# A nanobody against a MarR-type protein

The target was a MarR-type helix-turn-helix domain-containing protein from Apilactobacillus ozensis. The site was almost entirely helical, with nonpolar side chains set among polar and charged ones.

Target sequence, possibly a single domain of the protein: MNKKGVENLPDVKHLKQALDNLINQDSQQDHEKAWLIEHMDNENARNVINKLSTRDLHVIAEIYQSQPMQVKRLPDKLKLSQPTISRAINKLAGMNVLSRYKATHNGKEIIVNLTSLGNKIAEIHAQLELHINHRLTQALAKYSSEEINQVTEVLQKLSKV

Starting nanobody sequence: QVQLVESGGGLVQPGGSLRLSCAASGSTSRVAIMGWYRQAPGKQRELVAHIGTFGDTDYADSVKGRFTISRDNAKNTVYLQMNSLKPEDTAVYYCNEVRVTGWYSSSGWWPFEVSWGQGTQVTVSS

Predicted complex (target, then binder):
Amino acid sequence: MNKKGVENLPDVKHLKQALDNLINQDSQQDHEKAWLIEHMDNENARNVINKLSTRDLHVIAEIYQSQPMQVKRLPDKLKLSQPTISRAINKLAGMNVLSRYKATHNGKEIIVNLTSLGNKIAEIHAQLELHINHRLTQALAKYSSEEINQVTEVLQKLSKV
Amino acid sequence: QVQLVESGGGLVQPGGSLRLSCAASGSTSRVAIMGWYRQAPGKQRELVAHIGTFGDTDYADSVKGRFTISRDNAKNTVYLQMNSLKPEDTAVYYCNEVRVTGWYSSSGWWPFEVSWGQGTQVTVSS
């Protein structure tokens, strides 16, 4: 007994090709880091940025908007494990990007603030994200909210495959 | 609230120069992009040039080498020096500001707002 053949949907093929192209932009992180370095005029900050991962930049951004803040809040906000956050905080403290201290009332709470260097890195990173987000919004301006929502639903469905 | 006031437009002969300025007042952000768009009759509004807080610039290909954008952060003012003007540069020139306005989300999105000036006419005609 033959099953009904797999439906060959050219639109699904084209969607997959577009997704593959988007996913295969591995050099995007390198271009973004190069942009940050290019637009920072402090040599020490450039050297620090060169050693930062995308994860480090997201940690810095979260602290920037919420500082002073408890380190224990970061795992939920960033969807990262507590050990992963702890390693990032130790790295960033060692590079003088943030400072930390213990809350006096129980000794288990670690509070973080960005240093002057950390704030500069957060701001230039926010500038890059502003460019990207604005460009994305302009590129999609001709599509209706309903069309954008449909694409969003498709991507969410595909993330579960 | 951000208010944008443009000035410097006018009538000029081909090959001439104009300098546009745009002063931003009101609530501002340490992270912003200011710039100029233009719209000719019957055409879509297009980017001319923009500049971010850190001096990061971008230009439309059609104006590279002829136009220079600059920014005075202390005055929240952006300038567009337009040299070697051509009839094709005739348009209403709009200043805008794109600024960070809210909280970074865990998805990597910074909320932003866009403000527009009312526009200034530039006419290049012999």

All structures and binding changes were computed, not measured in a laboratory. Residues are numbered sequentially along each chain, without an antibody numbering scheme. Each variant was made from, and compared with, the best design so far, called the incumbent.

## CDR1 and CDR3 along the target helix

The first variant had glutamine in place of Arg30, which formed a salt bridge with target Glu123, and serine in place of Gly108, which grazed target Glu129 and Asn133. Predicted affinity fell sharply, and the complex could not be modelled reliably. Lost charge pairing or reduced loop flexibility may have been responsible, but the two were not separated.

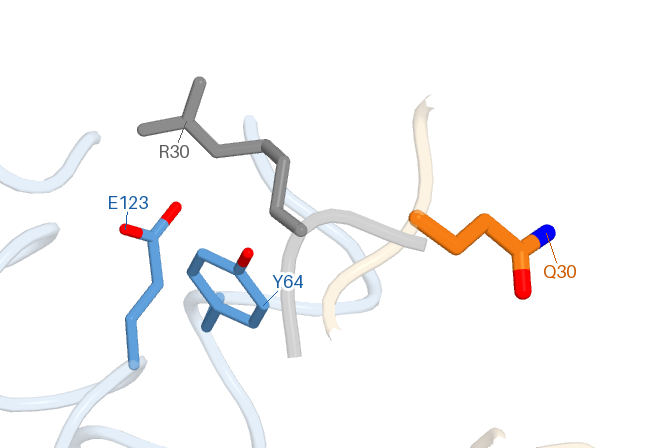
Glutamine (orange) in place of Arg30 (gray), overlaid on the earlier pose, with target Tyr64 and Glu123 (blue). In every panel, a dashed line is a polar contact in that particular model; only those that persist from model to model count as bonds in the text.

Next came tyrosine in place of Phe112, a CDR3 residue that lay against target Leu130, Asn133, His134 and Thr137. The substitution was predicted to impair binding and was dropped. No dependable pose emerged, although an added hydroxyl could plausibly be awkward in such close quarters.

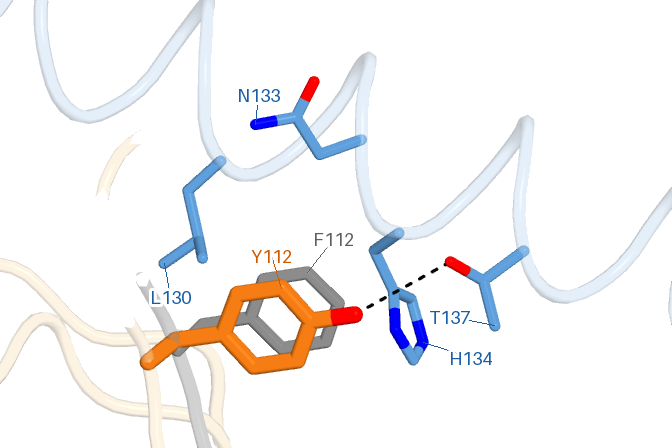
Tyrosine in place of Phe112, with target Leu130, Asn133, His134 and Thr137.

## The CDR2 loop

Threonine was tried in place of Asp56, which touched target Trp35 and His39 and hydrogen-bonded to target His131. Computed binding went down. Threonine kept the packing but bonded to His39 instead, and the backbone of binder Ala32 lost its hydrogen bond to target Gln127. The new bond apparently did not repay those losses.

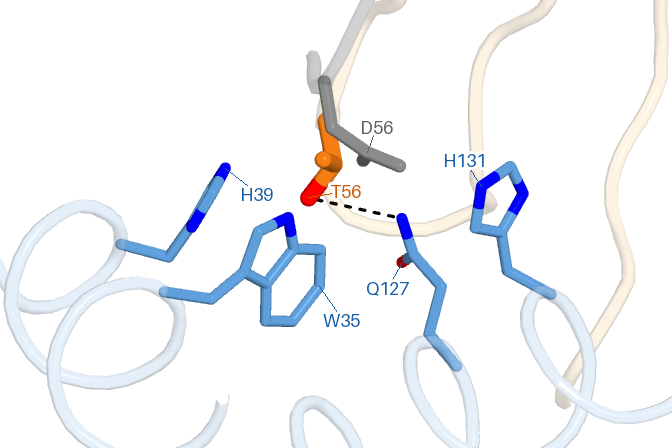
Threonine in place of Asp56, with target Trp35, His39, Gln127 and His131.

Another variant put glycine in place of Phe54, whose ring rested on target Glu123, Ile124 and Gln127. This was predicted to destabilize the complex severely, so the starting design remained the incumbent. The variant's placement was uncertain, but removing the side chain probably cost packing and loosened the loop.

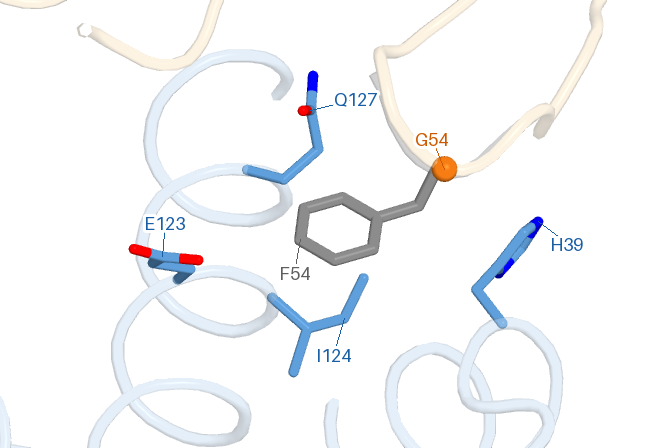
Glycine in place of Phe54, overlaid on the earlier pose, with target Glu123, Ile124 and Gln127.

## The target surface from Glu123 to Thr137

Lysine in place of Arg30 was combined with tyrosine in place of Trp110. The arginine had both leaned on and paired with target Glu123, while the tryptophan touched target Tyr64, Ala126 and Glu129. Predicted affinity rose, and this variant became the incumbent.

Lys30 preserved the salt bridge. Tyr110 gave up Tyr64, stayed against Ala126 and Glu129, and gained a backbone hydrogen bond to target Asn133, while binder Val31 reached target Leu130. A smaller ring may have let CDR3 settle closer, though neither substitution was tested alone.

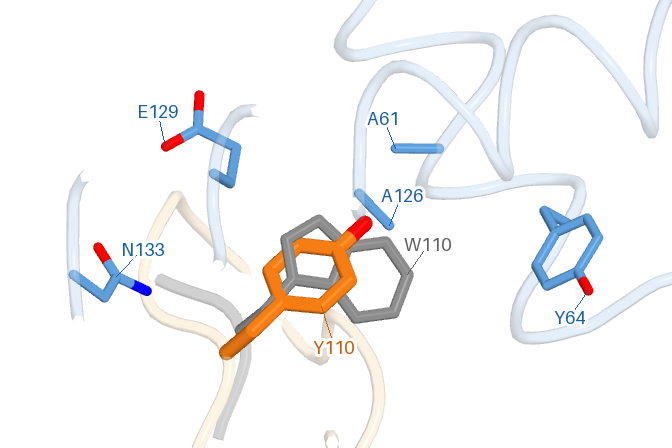
Tyrosine in place of Trp110, with target Tyr64, Ala126, Glu129 and Asn133.

Leucine then went in place of Phe112, which still contacted target Leu130, Asn133, His134 and Thr137. The change was expected to hurt greatly and was discarded. With no trustworthy pose, the explanation was tentative: leucine is nonpolar too, but lacks the broad, flat face of a ring.

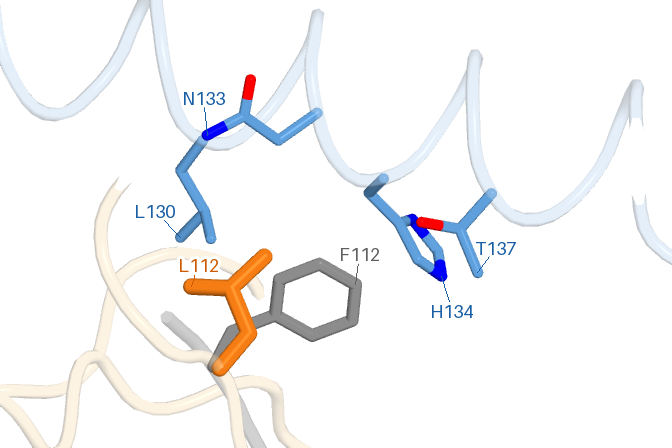
Leucine in place of Phe112, overlaid on the earlier pose, with target Leu130, Asn133, His134 and Thr137.

The next variant carried glutamate in place of Asp58, which had no consistent target contact, and leucine in place of Tyr110, which lay on target Ala126 and Glu129 and bonded through its backbone to Asn133. Computed binding went up, and both substitutions entered the incumbent.

Leu110 retained those contacts and added target Leu130, which binder Val31 no longer touched. Glu58 just reached target Arg135. Leucine-to-leucine packing and a longer acidic side chain near a positive charge were both plausible benefits, but their shares were unknown.

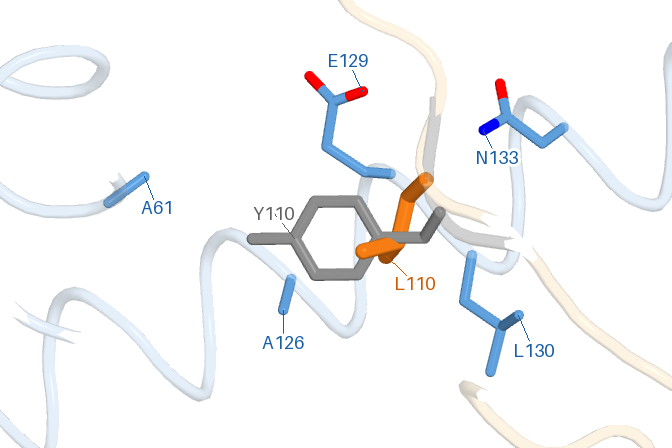
Leucine in place of Tyr110, with target Ala126, Glu129, Leu130 and Asn133.

## CDR2 beside target Trp35 and Gln127

Leucine was introduced in place of Gly52, which only brushed target Gln127. Predicted affinity was essentially unchanged, and the incumbent stayed. Leu52 contacted target Trp35, Gln127 and His131. Meanwhile, binder Asp56 moved its hydrogen bond from target His131 to His39 and approached the like-charged target Glu38, and binder Glu58 bonded to His131. This rearrangement may have offset the extra packing.

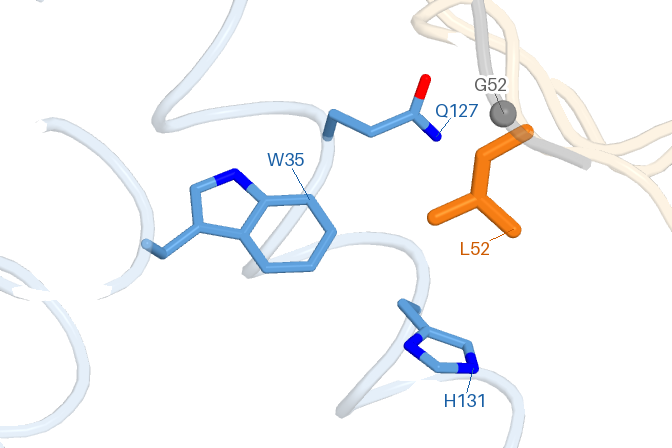
Leucine in place of Gly52, with target Trp35, Gln127 and His131.

Leucine in place of Phe54 came together with isoleucine in place of Arg99. The phenylalanine had covered target Glu123, Ile124 and Gln127, whereas the arginine scarcely met target Leu130. The pair was predicted to impair binding and was not kept. Leu54 held Ile124 and Gln127 but exchanged Glu123 for target Trp35 and His39, and Ile99 made no lasting contact. Binder Val31 also left Glu123, gaining Leu130. Poorer coverage of Glu123 may have mattered, as might an effect of Ile99 on the shape of CDR3.

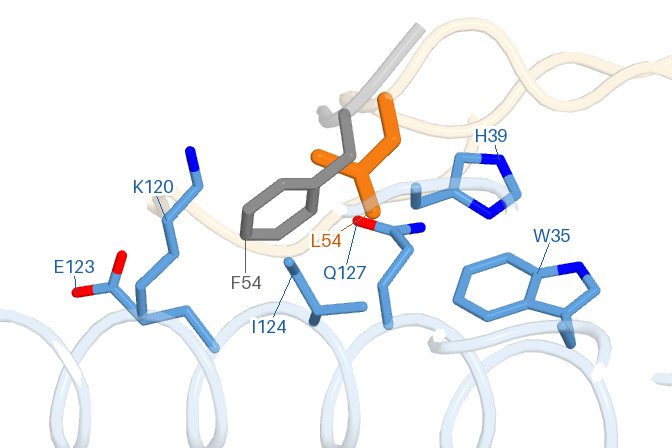
Leucine in place of Phe54, with target Trp35, His39, Glu123, Ile124 and Gln127.

## The aromatic residues of CDR3

Glutamine was tested in place of Tyr104, whose backbone hydrogen-bonded to target Gln65. Computed binding stayed about level, and tyrosine was retained. Gln104 made only glancing contact with Gln65, suggesting that neither the ring nor that bond contributed much in this incumbent.

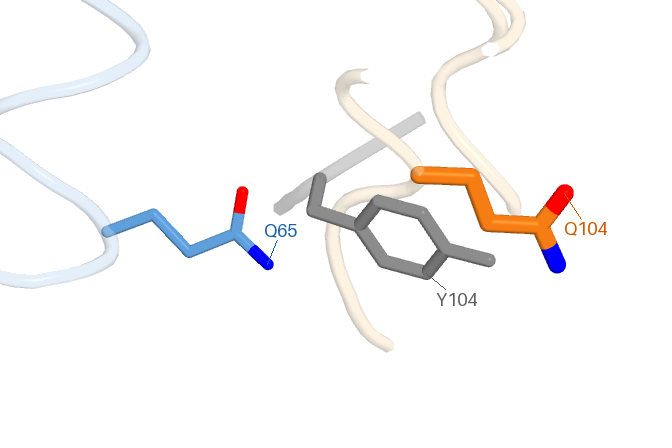
Glutamine in place of Tyr104, with target Gln65.

Arginine in place of Phe112 changed the side chain facing target Leu130, Asn133, His134 and Thr137. Predicted affinity fell steeply, and the variant was set aside. Arg112 hydrogen-bonded to Thr137 but lost the ring's packing, and binder Val98 came away from Leu130 and His134. New contacts from binder Ile33 and Tyr37 to His134, and from the binder's Gly108 backbone to Asn133, did not compensate. A charged group had probably disrupted a nonpolar cluster.

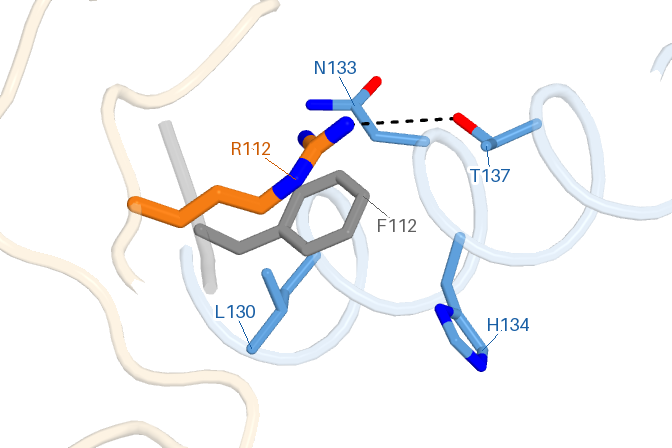
Arginine in place of Phe112, with target Leu130, Asn133, His134 and Thr137.

Threonine in place of Trp103 was paired with tyrosine in place of Leu110. The tryptophan had touched target Tyr64, Gln65 and Ala126, and the leucine target Ala126, Glu129 and Leu130. Together they were expected to hurt, so neither was carried forward.

Thr103 hardly reached Gln65, and Tyr110 kept the backbone bond to target Asn133 but lacked the Leu130 contact. Binder Tyr37 also lost a hydrogen bond to target Gln138, and binder Trp109 parted from target Leu136. Reduced packing at either substituted position could explain the result.

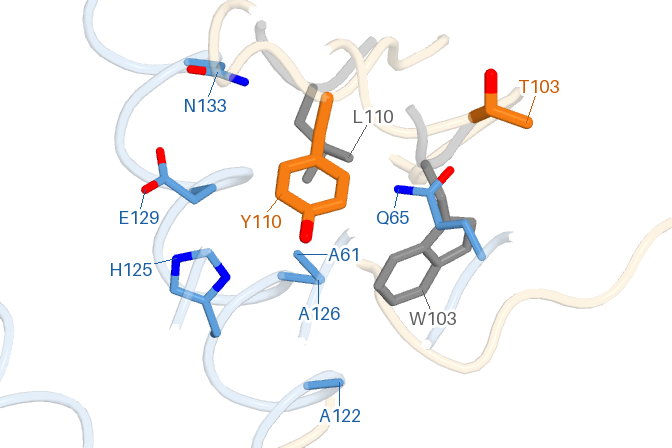
Threonine in place of Trp103 and tyrosine in place of Leu110, with target Gln65, Ala126, Glu129 and Asn133.

Tyrosine in place of Phe112 was tried again on this incumbent, where the ring had the same target neighbors as before. It was predicted to destabilize the complex and was rejected. Tyr112 still lay against target Leu130, Asn133 and His134, but a hydrogen bond replaced the packing on target Thr137, and binder Tyr37 lost its bond to target Gln138. The new bond may not have covered the cost of taking a hydroxyl out of water.

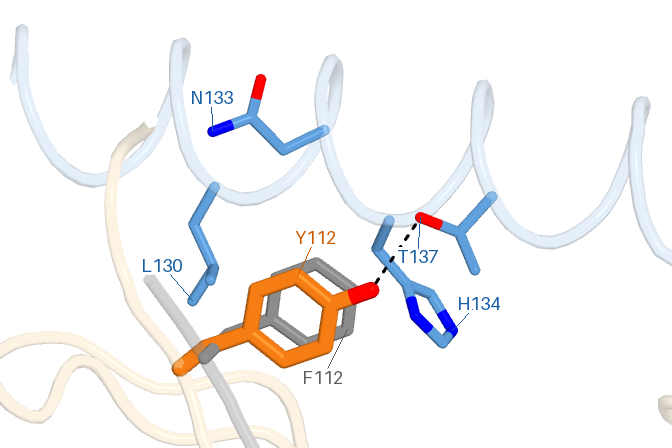
Tyrosine in place of Phe112, among target Leu130, Asn133, His134 and Thr137.

## CDR1 and its CDR3 neighbors

Glutamate was put in place of Ile33, which sat against target Leu130 and His131. Computed binding went far down, and isoleucine stayed. No reliable arrangement was found, but pressing a carboxylate against leucine would probably be costly.

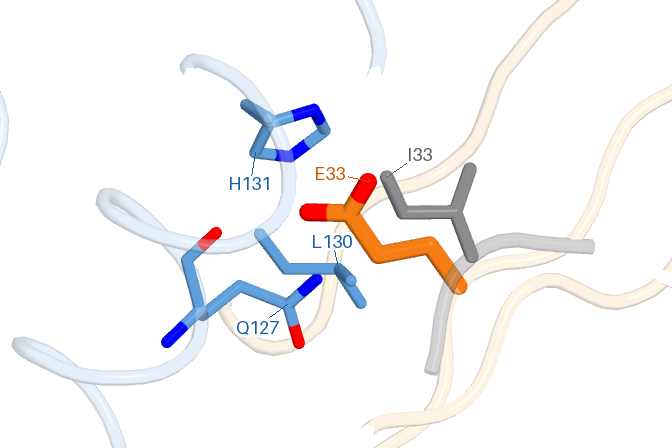
Glutamate in place of Ile33, overlaid on the earlier pose, with target Gln127, Leu130 and His131.

Threonine in place of Val31, which contacted target Glu123, Ala126 and Gln127, accompanied leucine in place of Phe112, the ring beside target Leu130 and His134. This variant was predicted to impair binding greatly, gave no convincing pose and was dropped. Leu112 alone had been very damaging in an earlier prediction, so the effect of Thr31 could not be judged.

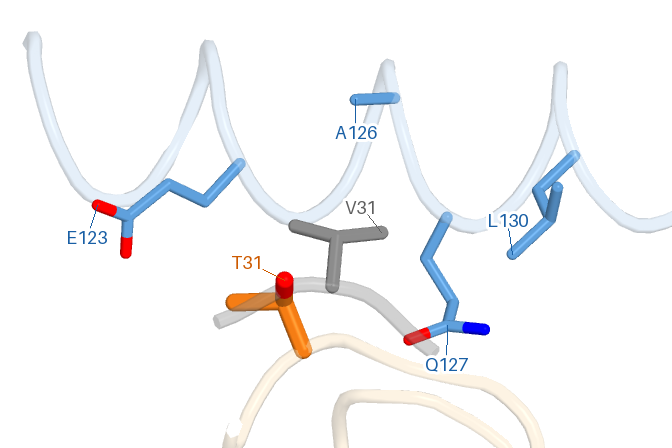
Threonine in place of Val31, overlaid on the earlier pose, with target Glu123, Ala126 and Gln127.

Serines went in place of Trp103, which met target Tyr64, Gln65 and Ala126, and Trp109, which met target Asn133 and Leu136. Predicted affinity fell, leaving the incumbent unchanged. Ser103 touched and hydrogen-bonded to target Glu62, while Ser109 found no regular partner. Some contacts appeared elsewhere, such as binder His50 on target His134, but the bonds from binder Ala32 and Tyr37 to target Gln127 and Gln138, respectively, vanished. Small polar side chains probably could not replace the surface that the tryptophans had covered together.

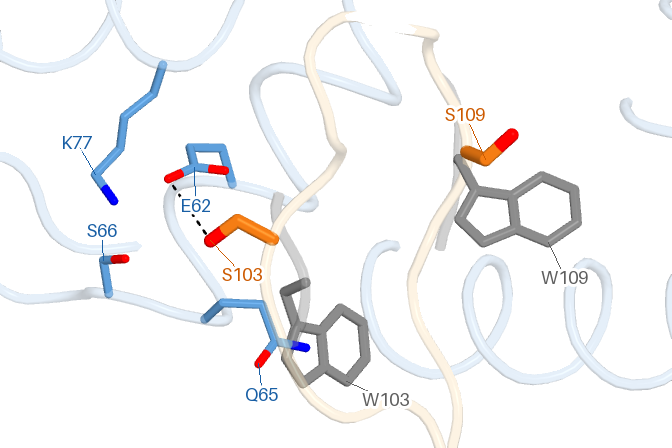
Serines in place of Trp103 and Trp109, with the old binder overlaid on the new pose near target Glu62, Gln65, Ser66 and Lys77.

Threonine was tried in place of Ala32, whose backbone hydrogen-bonded to target Gln127. The substitution was predicted to improve binding, and the variant became the incumbent. Thr32 made the same backbone bond, so the contacts did not explain the gain.

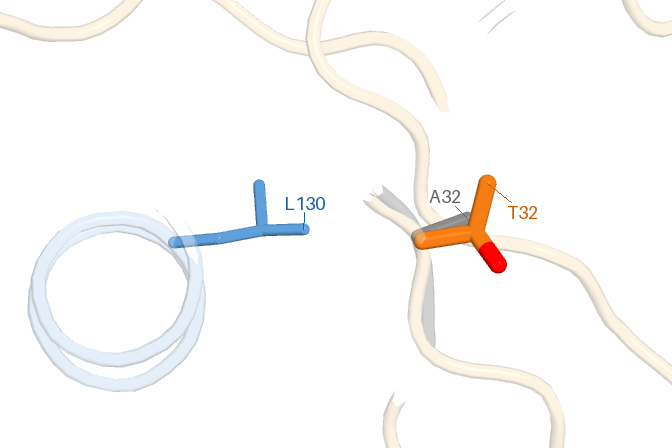
Threonine in place of Ala32, with target Leu130.

## The whole interface

The best design overall carried lysine in place of Arg30, threonine in place of Ala32, glutamate in place of Asp58 and leucine in place of Trp110. Its predicted binding was far better than that of the starting nanobody. The interface was modelled with confidence and included a salt bridge from binder Glu58 to target Arg135.

Final nanobody sequence: QVQLVESGGGLVQPGGSLRLSCAASGSTSKVTIMGWYRQAPGKQRELVAHIGTFGDTEYADSVKGRFTISRDNAKNTVYLQMNSLKPEDTAVYYCNEVRVTGWYSSSGWLPFEVSWGQGTQVTVSS

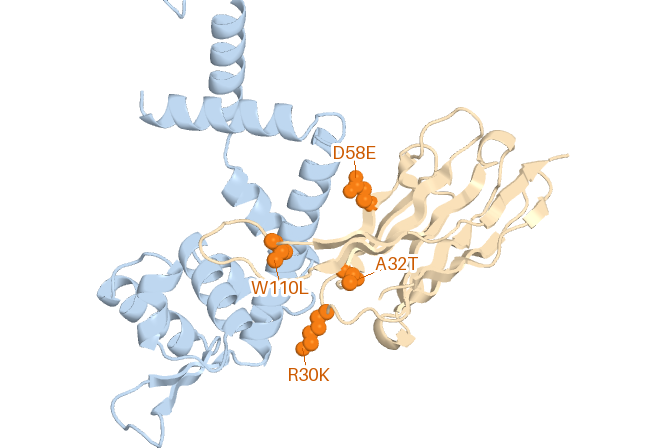
The final complex, with the target pale blue, the binder pale orange and side chains that differ from the start as orange spheres.

The predictions favored a nonpolar cluster around target Leu130, supplied by binder Ile33, Val98, Val100, Leu110 and Phe112, although the two valines were never varied. The clearest preference was for phenylalanine at binder position 112, over tyrosine and especially over leucine or arginine. Nearby, the favored design covered target Glu123 and Gln127 with binder Val31 and Phe54, and held Gln127 through the backbones of binder Thr32 and Thr53.

Around that core, the predictions favored aspartate over threonine at binder position 56, facing target His131, and threonine over alanine at 32. Lysine at 30, glutamate at 58 and a side chain smaller than tryptophan at 110 were supported only as parts of paired substitutions, while positions 52 and 104 tolerated the changes tried. The predictions argued against placing charge at binder position 33 or 112, removing the ring at 54, or exchanging the tryptophans at 103 and 109 together for small polar residues.